Side-chain changes in an antibody Fv modelled against a Shewanella KfrA-domain protein

The starting design was an antibody Fv that sat against the helices and an adjoining loop of a KfrA N-terminal DNA-binding domain-containing protein from Shewanella. All structures and effects on binding described here were computed rather than measured, and may be mistaken.

Target sequence: MRPIDHVLAAAKGIALKGQKPNVALIKSRVGANVPMPVIVQGIREFNAMSEEEWRGIEDSQPQAISKDKSAGVSLEALSKQVNAMQEYISQLESRISQLETQANKSE

Starting design: VH: EVQLLESGGGLVQPGGSLRLSCAASGFSISDVVMSWVRQAPGKGLEWVSAINGETGSTYYADSVKGRFTISRDNSKNTLYLQMNSLRAEDTAVYYCAKQDGLLNALDFWGQGTLVTVSS VL: DIQMTQSPSSLSASVGDRVTITCRASQSIDLSLNWYQQKPGKAPKLLIYAADELQSGVPSRFSGSGSGTDFTLTISSLQPEDFATYYCQQSDDGVSTFGQGTKVEIK

Co-folded model of the target and the binder:
Amino acid sequence: MRPIDHVLAAAKGIALKGQKPNVALIKSRVGANVPMPVIVQGIREFNAMSEEEWRGIEDSQPQAISKDKSAGVSLEALSKQVNAMQEYISQLESRISQLETQANKSE
Amino acid sequence: EVQLLESGGGLVQPGGSLRLSCAASGFSISDVVMSWVRQAPGKGLEWVSAINGETGSTYYADSVKGRFTISRDNSKNTLYLQMNSLRAEDTAVYYCAKQDGLLNALDFWGQGTLVTVSS
Amino acid sequence: DIQMTQSPSSLSASVGDRVTITCRASQSIDLSLNWYQQKPGKAPKLLIYAADELQSGVPSRFSGSGSGTDFTLTISSLQPEDFATYYCQQSDDGVSTFGQGTKVEIK
Repeated sequence: MRPIDHVLAAAKGIALKGQKPNVALIKSRVGANVPMPVIVQGIREFNAMSEEEWRGIEDSQPQAISKDKSAGVSLEALSKQVNAMQEYISQLESRISQLETQANKSE
Repeated sequence: EVQLLESGGGLVQPGGSLRLSCAASGFSISDVVMSWVRQAPGKGLEWVSAINGETGSTYYADSVKGRFTISRDNSKNTLYLQMNSLRAEDTAVYYCAKQDGLLNALDFWGQGTLVTVSS
Repeated sequence: DIQMTQSPSSLSASVGDRVTITCRASQSIDLSLNWYQQKPGKAPKLLIYAADELQSGVPSRFSGSGSGTDFTLTISSLQPEDFATYYCQQSDDGVSTFGQGTKVEIK
């Protein structure tokens, strides 16, 4: 399952209890392994669904939140996530360098 | 830009009534939970009431239940607190605050309006 | 009917000190704990939500930790602008409860 699928399943469980999904509730259920952008996106996608749509979400089996069992998130999935973060960091560094150049230096 | 502007505070005798207003801009009060939080002079924060802008559901602290009524006018983007049967212990600065649904936290607050209940 | 108890009620500290404030819930609230700063004559300002997530624009010297019943706000190196009163808050279903506050004063 993709990380966002775990967020959607957690959101369904929260809604079935009559609560509205939020960062605290989702994070307590999916754990620290799910990045904040994925949590936020999952909540937004869930809130855009009709009740019929989100009641159809496949129930997630709880994955053990484990420092020792991060391989339960497949190694390939984790590697892809790390690569995406590195690419985003690289984009941010490039933007910062451009802004610094524009502001003060080799103009 | 989110702004919240409270008004309607003042001096009132015990047993009297007062209506507070909170004019909101930069967002729609129909999309969020809006809250009233009060602070008695020299004291801590006390949650008073909330209204869910989407559902219209209302919530009250036990200390004000039956005496205070939270309401809104979506066309004016304005939140209200009708306070009846006022008591000396209701003396406080009353803040209006916006609850972000994602954060489940009061991310924007007004400057507050003072209500003094004294004979 | 959740009670939130902060400690200490007040403390004195010097610029540069590490400051720790605790908040205890009468029953488990998982991660549903927020921290606010209030300066005299001003409205409160959100610092931390979901126990440990820093609000946008809040300096990184502020951090939160804890889950369940015991939570901590830490200021790693106290600055002159940090002398204020700090409140924890439990938020649930539109109903919320504040701790009684912790006043941080200059020594």

Heavy- and light-chain residues carry the prefixes H: and L:, target residues carry none, and numbering is sequential along each chain. In CDR-H3, H:L102 lay against V23, V40 and I43 and shared a backbone hydrogen bond with V23, while H:N104 touched N22. L:L31 covered A24, K27 and S28, and L:Y49 and L:A50 met V23. Salt bridges joined H:E54 to K20, and L:D52 and L:E53 to K27. Each design was made from, and compared with, the best so far, called the parent.

The first design combined H:N104S, L:D92F and L:D93L. H:N104 had rested on N22, L:D93 had grazed Q19, and L:D92 had no stable contact. It scored far below the parent and could not be placed reliably on the target, leaving no contacts to explain why.

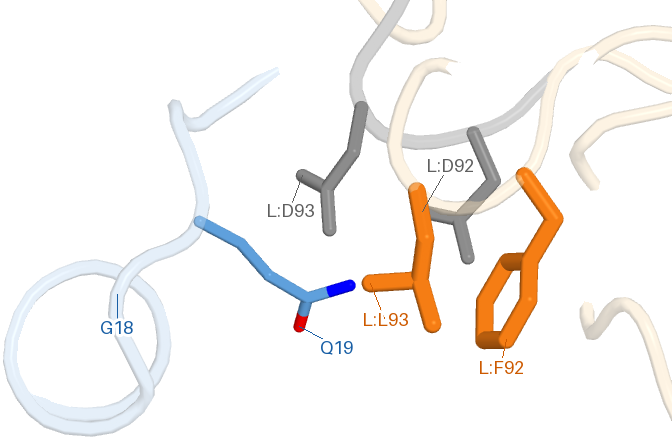
L:D92F and L:D93L near G18 and Q19, overlaid on the parent's pose, with old side chains gray, new ones orange and target residues blue. Each close-up shows one of several predicted models, with close polar atoms joined by dashes; some don't hold up in repeat predictions, and the text doesn't count them.

H:G101E replaced a CDR-H3 glycine that had only brushed P21 and N22. The design scored above the parent and took its place. The glutamate lay along K20 and formed a salt bridge with it, a plausible source of the gain.

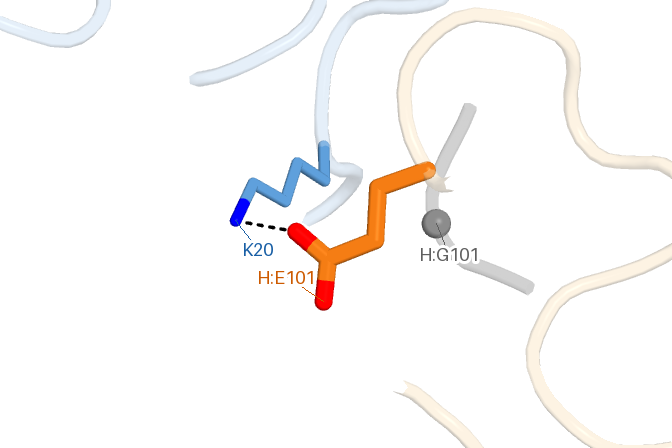
H:G101E beside K20.

H:L102I altered the leucine resting on V23, V40 and I43. It scored level with the parent and was not kept. Isoleucine preserved the backbone bond and traded side-chain contact with V23 for R44, apparently an even exchange between aliphatic isomers.

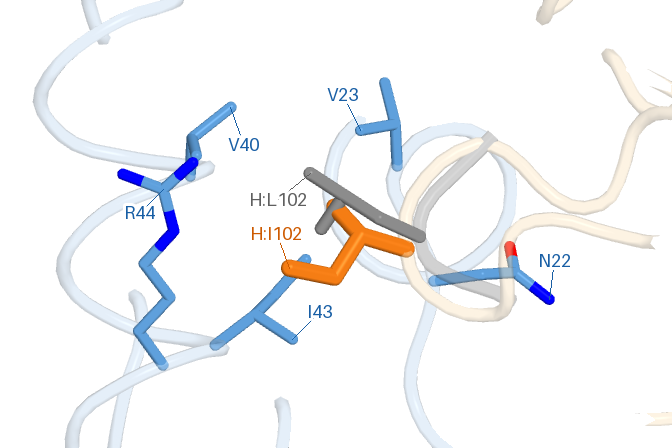
H:L102I among V23, V40, I43 and R44.

H:L102P, L:Y49L and L:E53T changed two residues touching V23 and an acid that met K27 and M36. The result scored far below the parent. Proline kept the backbone bond but no longer packed against V23 or V40, L:L49 still touched V23, and threonine offered K27 only a hydrogen bond. These losses may have outweighed gains that included a salt bridge from H:D100 to R44.

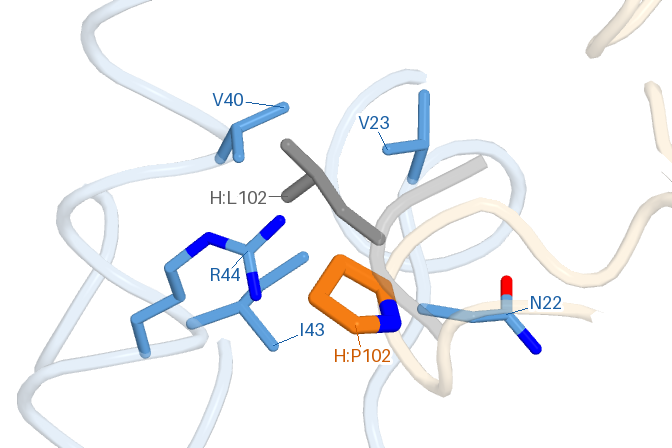
H:L102P near V23, V40, I43 and R44, with the parent overlaid on the new pose.

H:E101V, H:N104L and L:L31H replaced, respectively, the partners of K20, of N22, and of A24, K27 and S28. This design scored far below the parent. No dependable pose emerged, and the drop could not be assigned to any one change.

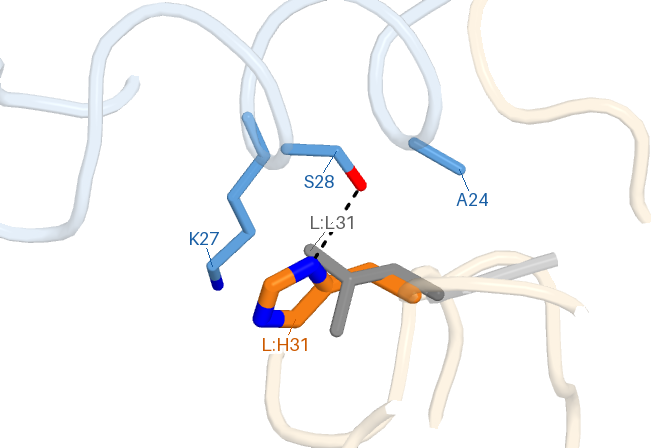
L:L31H with A24, K27 and S28.

L:D30M, L:L31F and L:Y49G altered an aspartate grazing S28, the leucine over A24, K27 and S28, and the tyrosine on V23. Together they scored far below the parent. Methionine settled on S28 and phenylalanine additionally reached A32, but both L:G49 and H:L102 lost their packing against V23. Removing the tyrosine ring may have loosened this region, although H:L103 gained contact there.

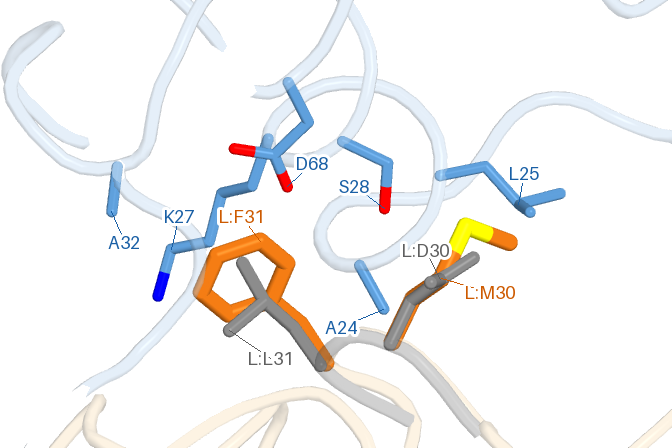
L:D30M and L:L31F near A24, K27, S28 and A32, with the parent overlaid on the new pose.

H:L102H alone changed the leucine on V23, V40 and I43, and scored far below the parent. Histidine retained the backbone bond and I43 and hydrogen-bonded to R44, but its side chain left V23 and V40. A polar bond seemingly could not compensate for poorer coverage of this hydrophobic patch.

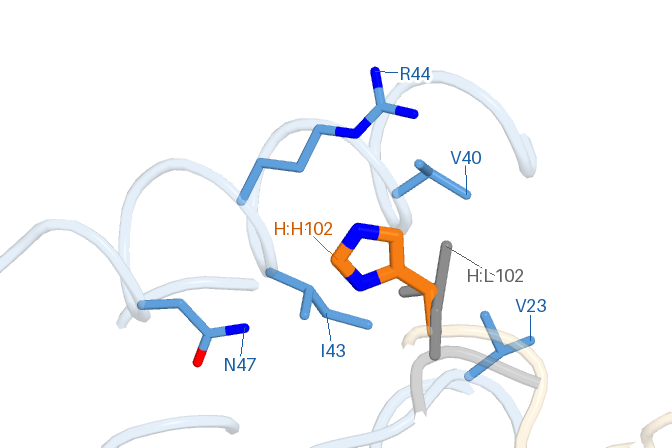
H:L102H among V23, V40, I43 and R44.

H:E54T, L:L31V and L:S32N replaced an acid paired with K20, the leucine spanning A24, K27 and S28, and a serine skimming A24. The combination scored far below the parent. The salt bridge disappeared, the shorter valine reached only A24, and asparagine merely brushed N22 and A24. Either loss could have contributed.

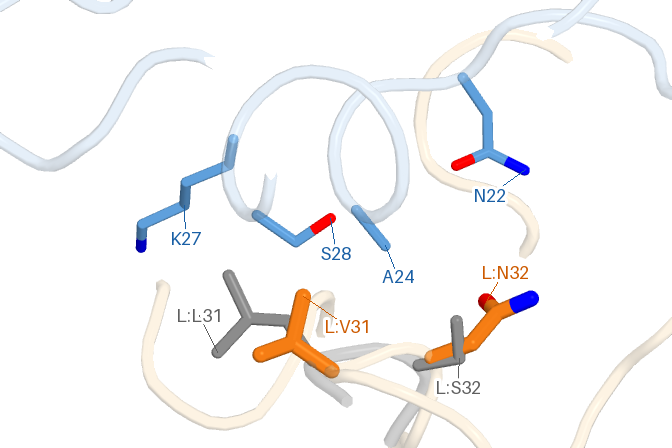
L:L31V and L:S32N near N22, A24, K27 and S28.

H:L102F and L:Y49G, both at residues touching V23, were joined by L:S32N at the edge of A24. This design scored far below the parent. Phenylalanine met V40, I43 and R44, asparagine rested on A24, and H:L103 reached V23 and M36. However, glycine made no lasting contact and H:E101 lost its salt bridge, suggesting that the redistributed bulk unsettled CDR-H3.

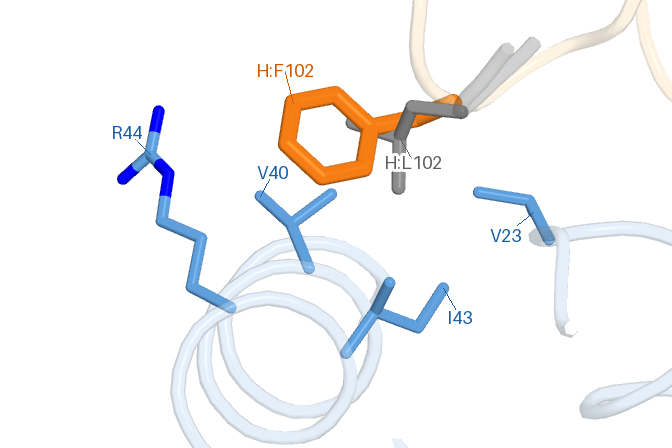
H:L102F among V23, V40, I43 and R44.

H:L102I returned to the hydrophobic patch alongside H:L103I, at a residue without stable contact, and L:D30E, at the aspartate grazing S28. Scoring above the parent, the design carried all three changes forward. H:I102 lay on V40, I43 and R44, H:I103 brushed V23, and L:E30 rested on S28 and formed a salt bridge with R29. Since H:L102I alone had been neutral, the longer acid's reach was a likely explanation, though it was not isolated.

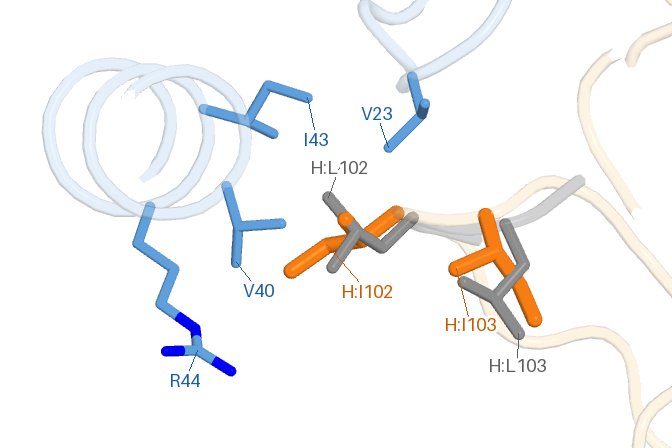
H:L102I and H:L103I near V23, V40, I43 and R44.

H:L106F, L:S32Q and L:E53D changed a leucine off the interface, a serine skimming A24 and L25, and the acid at K27 and M36. The design scored about even with the parent, which was retained. Glutamine lay more closely against A24 and L25, aspartate kept both partners, and the L:A50 backbone bonded to K27, while phenylalanine found no steady partner. The added contacts did not explain the flat outcome.

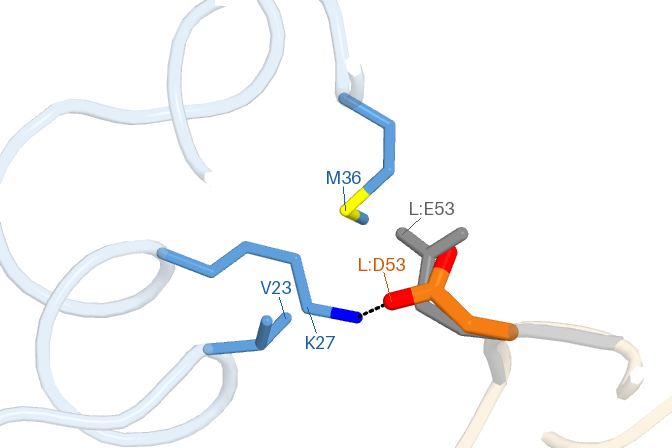
L:E53D near V23, K27 and M36, with the parent overlaid on the new pose.

H:I102L and L:E30D reverted the residues at the hydrophobic patch and R29, while L:S32T replaced the serine near A24 and L25. The result scored far below the parent. Leucine regained V23, L:A50 lost it, and threonine touched A24. Aspartate met S28 without bridging to R29, again suggesting that the acid's length mattered.

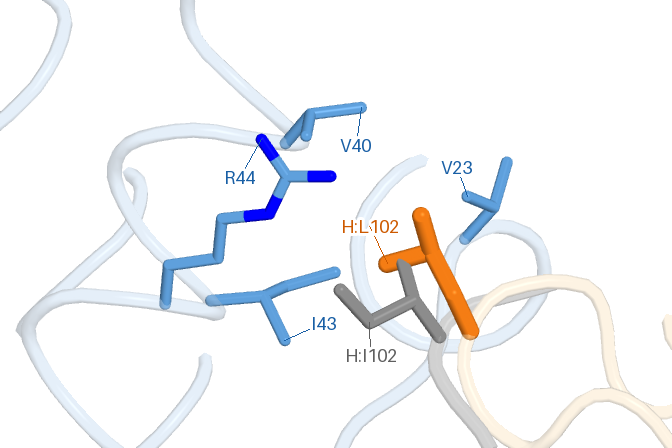
H:I102L among V23, V40, I43 and R44.

H:E54W, L:L31R and L:D52A replaced two acids paired with K20 and K27 and the leucine over A24, K27 and S28. This design scored below the parent. Tryptophan leaned on K20 without a salt bridge, alanine lost K27, and arginine brought positive charge close to that lysine. Poorer charge complementarity was the probable cause.

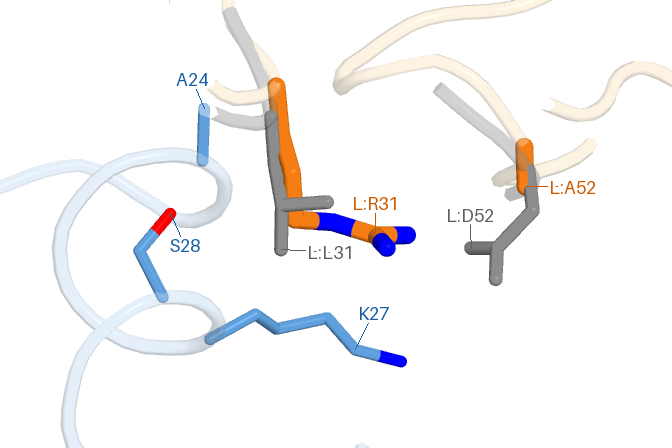
L:L31R and L:D52A near A24, K27 and S28.

H:E101P, H:I102Q and L:L31V altered the partners of K20, of the hydrophobic patch, and of A24, K27 and S28. They scored far below the parent. Proline touched K20 without pairing with its charge, glutamine exchanged packing on V40 for a bond to its backbone, and valine again reached only A24. Reduced nonpolar coverage probably contributed.

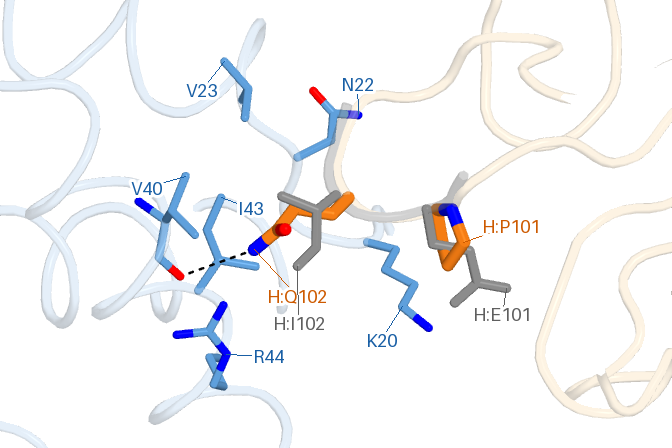
H:E101P and H:I102Q near K20, V23, V40 and I43.

H:N104Y, L:E30F and L:D52N changed the asparagine on N22 and the acids paired with R29 and K27. The design scored far below the parent. Tyrosine still touched N22, but phenylalanine only grazed S28 and the new asparagine held K27 by a hydrogen bond alone. Neutralizing two acids opposite basic residues was a plausible cost.

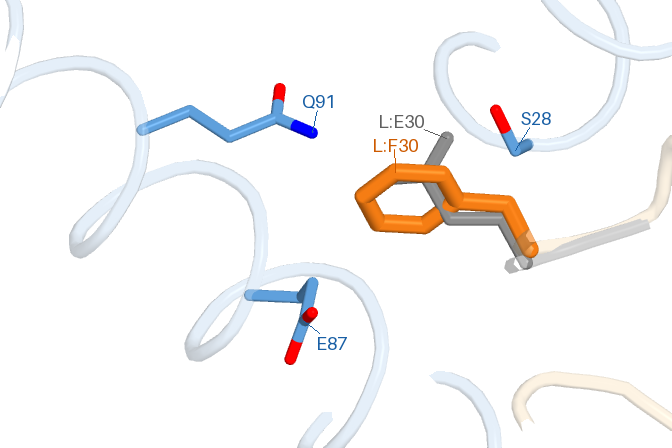
L:E30F near S28, E87 and Q91, with the parent overlaid on the new pose.

H:E101T removed the glutamate that lay along K20 and paired with it. The design scored on a par with the parent and was not adopted. Threonine only brushed K20, P21 and N22, so the salt bridge appeared dispensable here. The earlier gain may have come partly from replacing a flexible glycine.

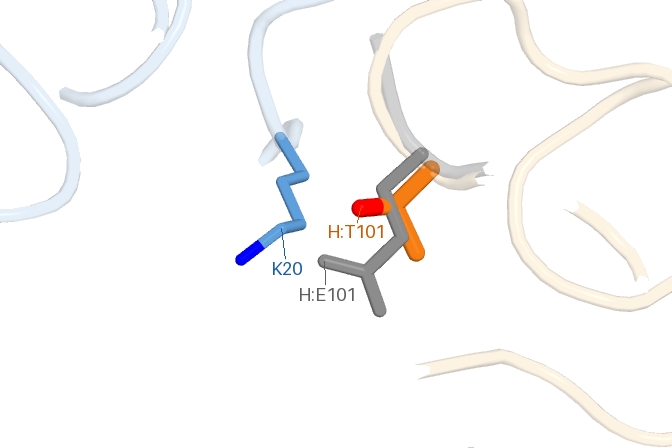
H:E101T beside K20, with the parent overlaid on the new pose.

H:Q99L, at a residue without stable contact, was combined with L:S32Q near A24 and L25 and L:E53D at K27 and M36. This design scored above the parent and replaced it. L:Q32 hydrogen-bonded to N22 and lay against A24 and L25, L:D53 kept both partners, and the L:A50 backbone bonded to K27, although L:Y49 left V23. The same light-chain pair had been neutral alongside H:L106F, pointing to the heavy-chain difference. Neither heavy-chain position held a target contact, so any effect was presumably indirect.

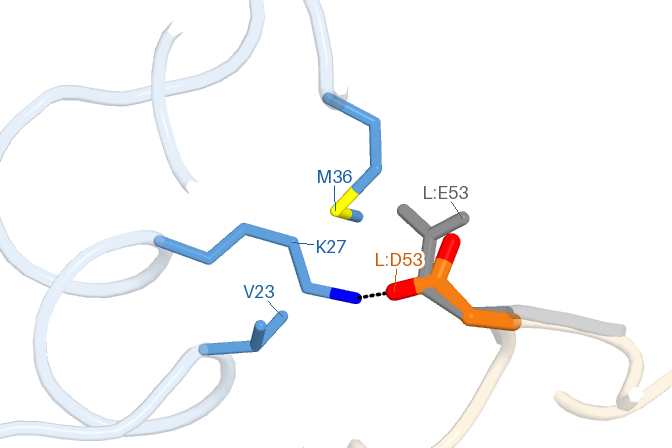
L:E53D near V23, K27 and M36.

That design was the best overall and scored far above the start, with a confidently predicted interface. It carried H:Q99L, H:G101E, H:L102I, H:L103I, L:D30E, L:S32Q and L:E53D.

Final design: VH: EVQLLESGGGLVQPGGSLRLSCAASGFSISDVVMSWVRQAPGKGLEWVSAINGETGSTYYADSVKGRFTISRDNSKNTLYLQMNSLRAEDTAVYYCAKLDEIINALDFWGQGTLVTVSS VL: DIQMTQSPSSLSASVGDRVTITCRASQSIELQLNWYQQKPGKAPKLLIYAADDLQSGVPSRFSGSGSGTDFTLTISSLQPEDFATYYCQQSDDGVSTFGQGTKVEIK

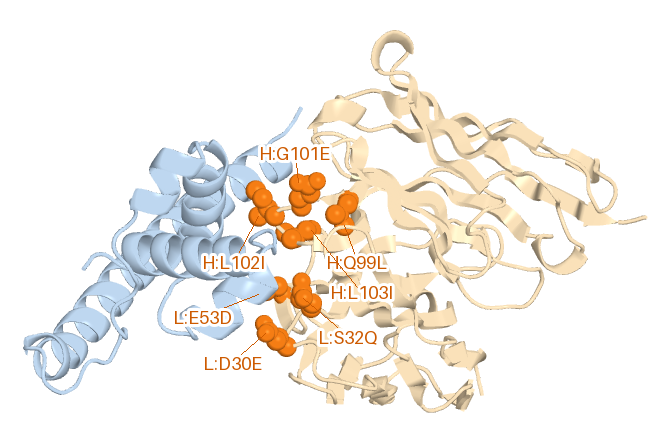
The final complex, with the target pale blue, the binder pale orange and side chains that differ from the start as orange spheres.

Overall, the predictions favored aliphatic anchors surrounded by acids. Leucine or isoleucine at H:102 covered V40 and I43 while its backbone bonded to V23, and leucine at L:31 spanned A24, K27 and S28. The target's basic residues were best met by glutamate at L:30, long enough to reach R29, and by aspartate at L:52 and either acid at L:53, facing K27. Near K20, H:101 accepted glutamate or threonine, while asparagine at H:104 and glutamine at L:32 provided polar partners for N22. The clearest thing to avoid was histidine at H:102. On the weaker evidence of combined changes, the predictions also disfavored proline, glutamine or phenylalanine there, replacing L:L31 or L:Y49, neutralizing the light-chain acids, and placing positive charge beside K27.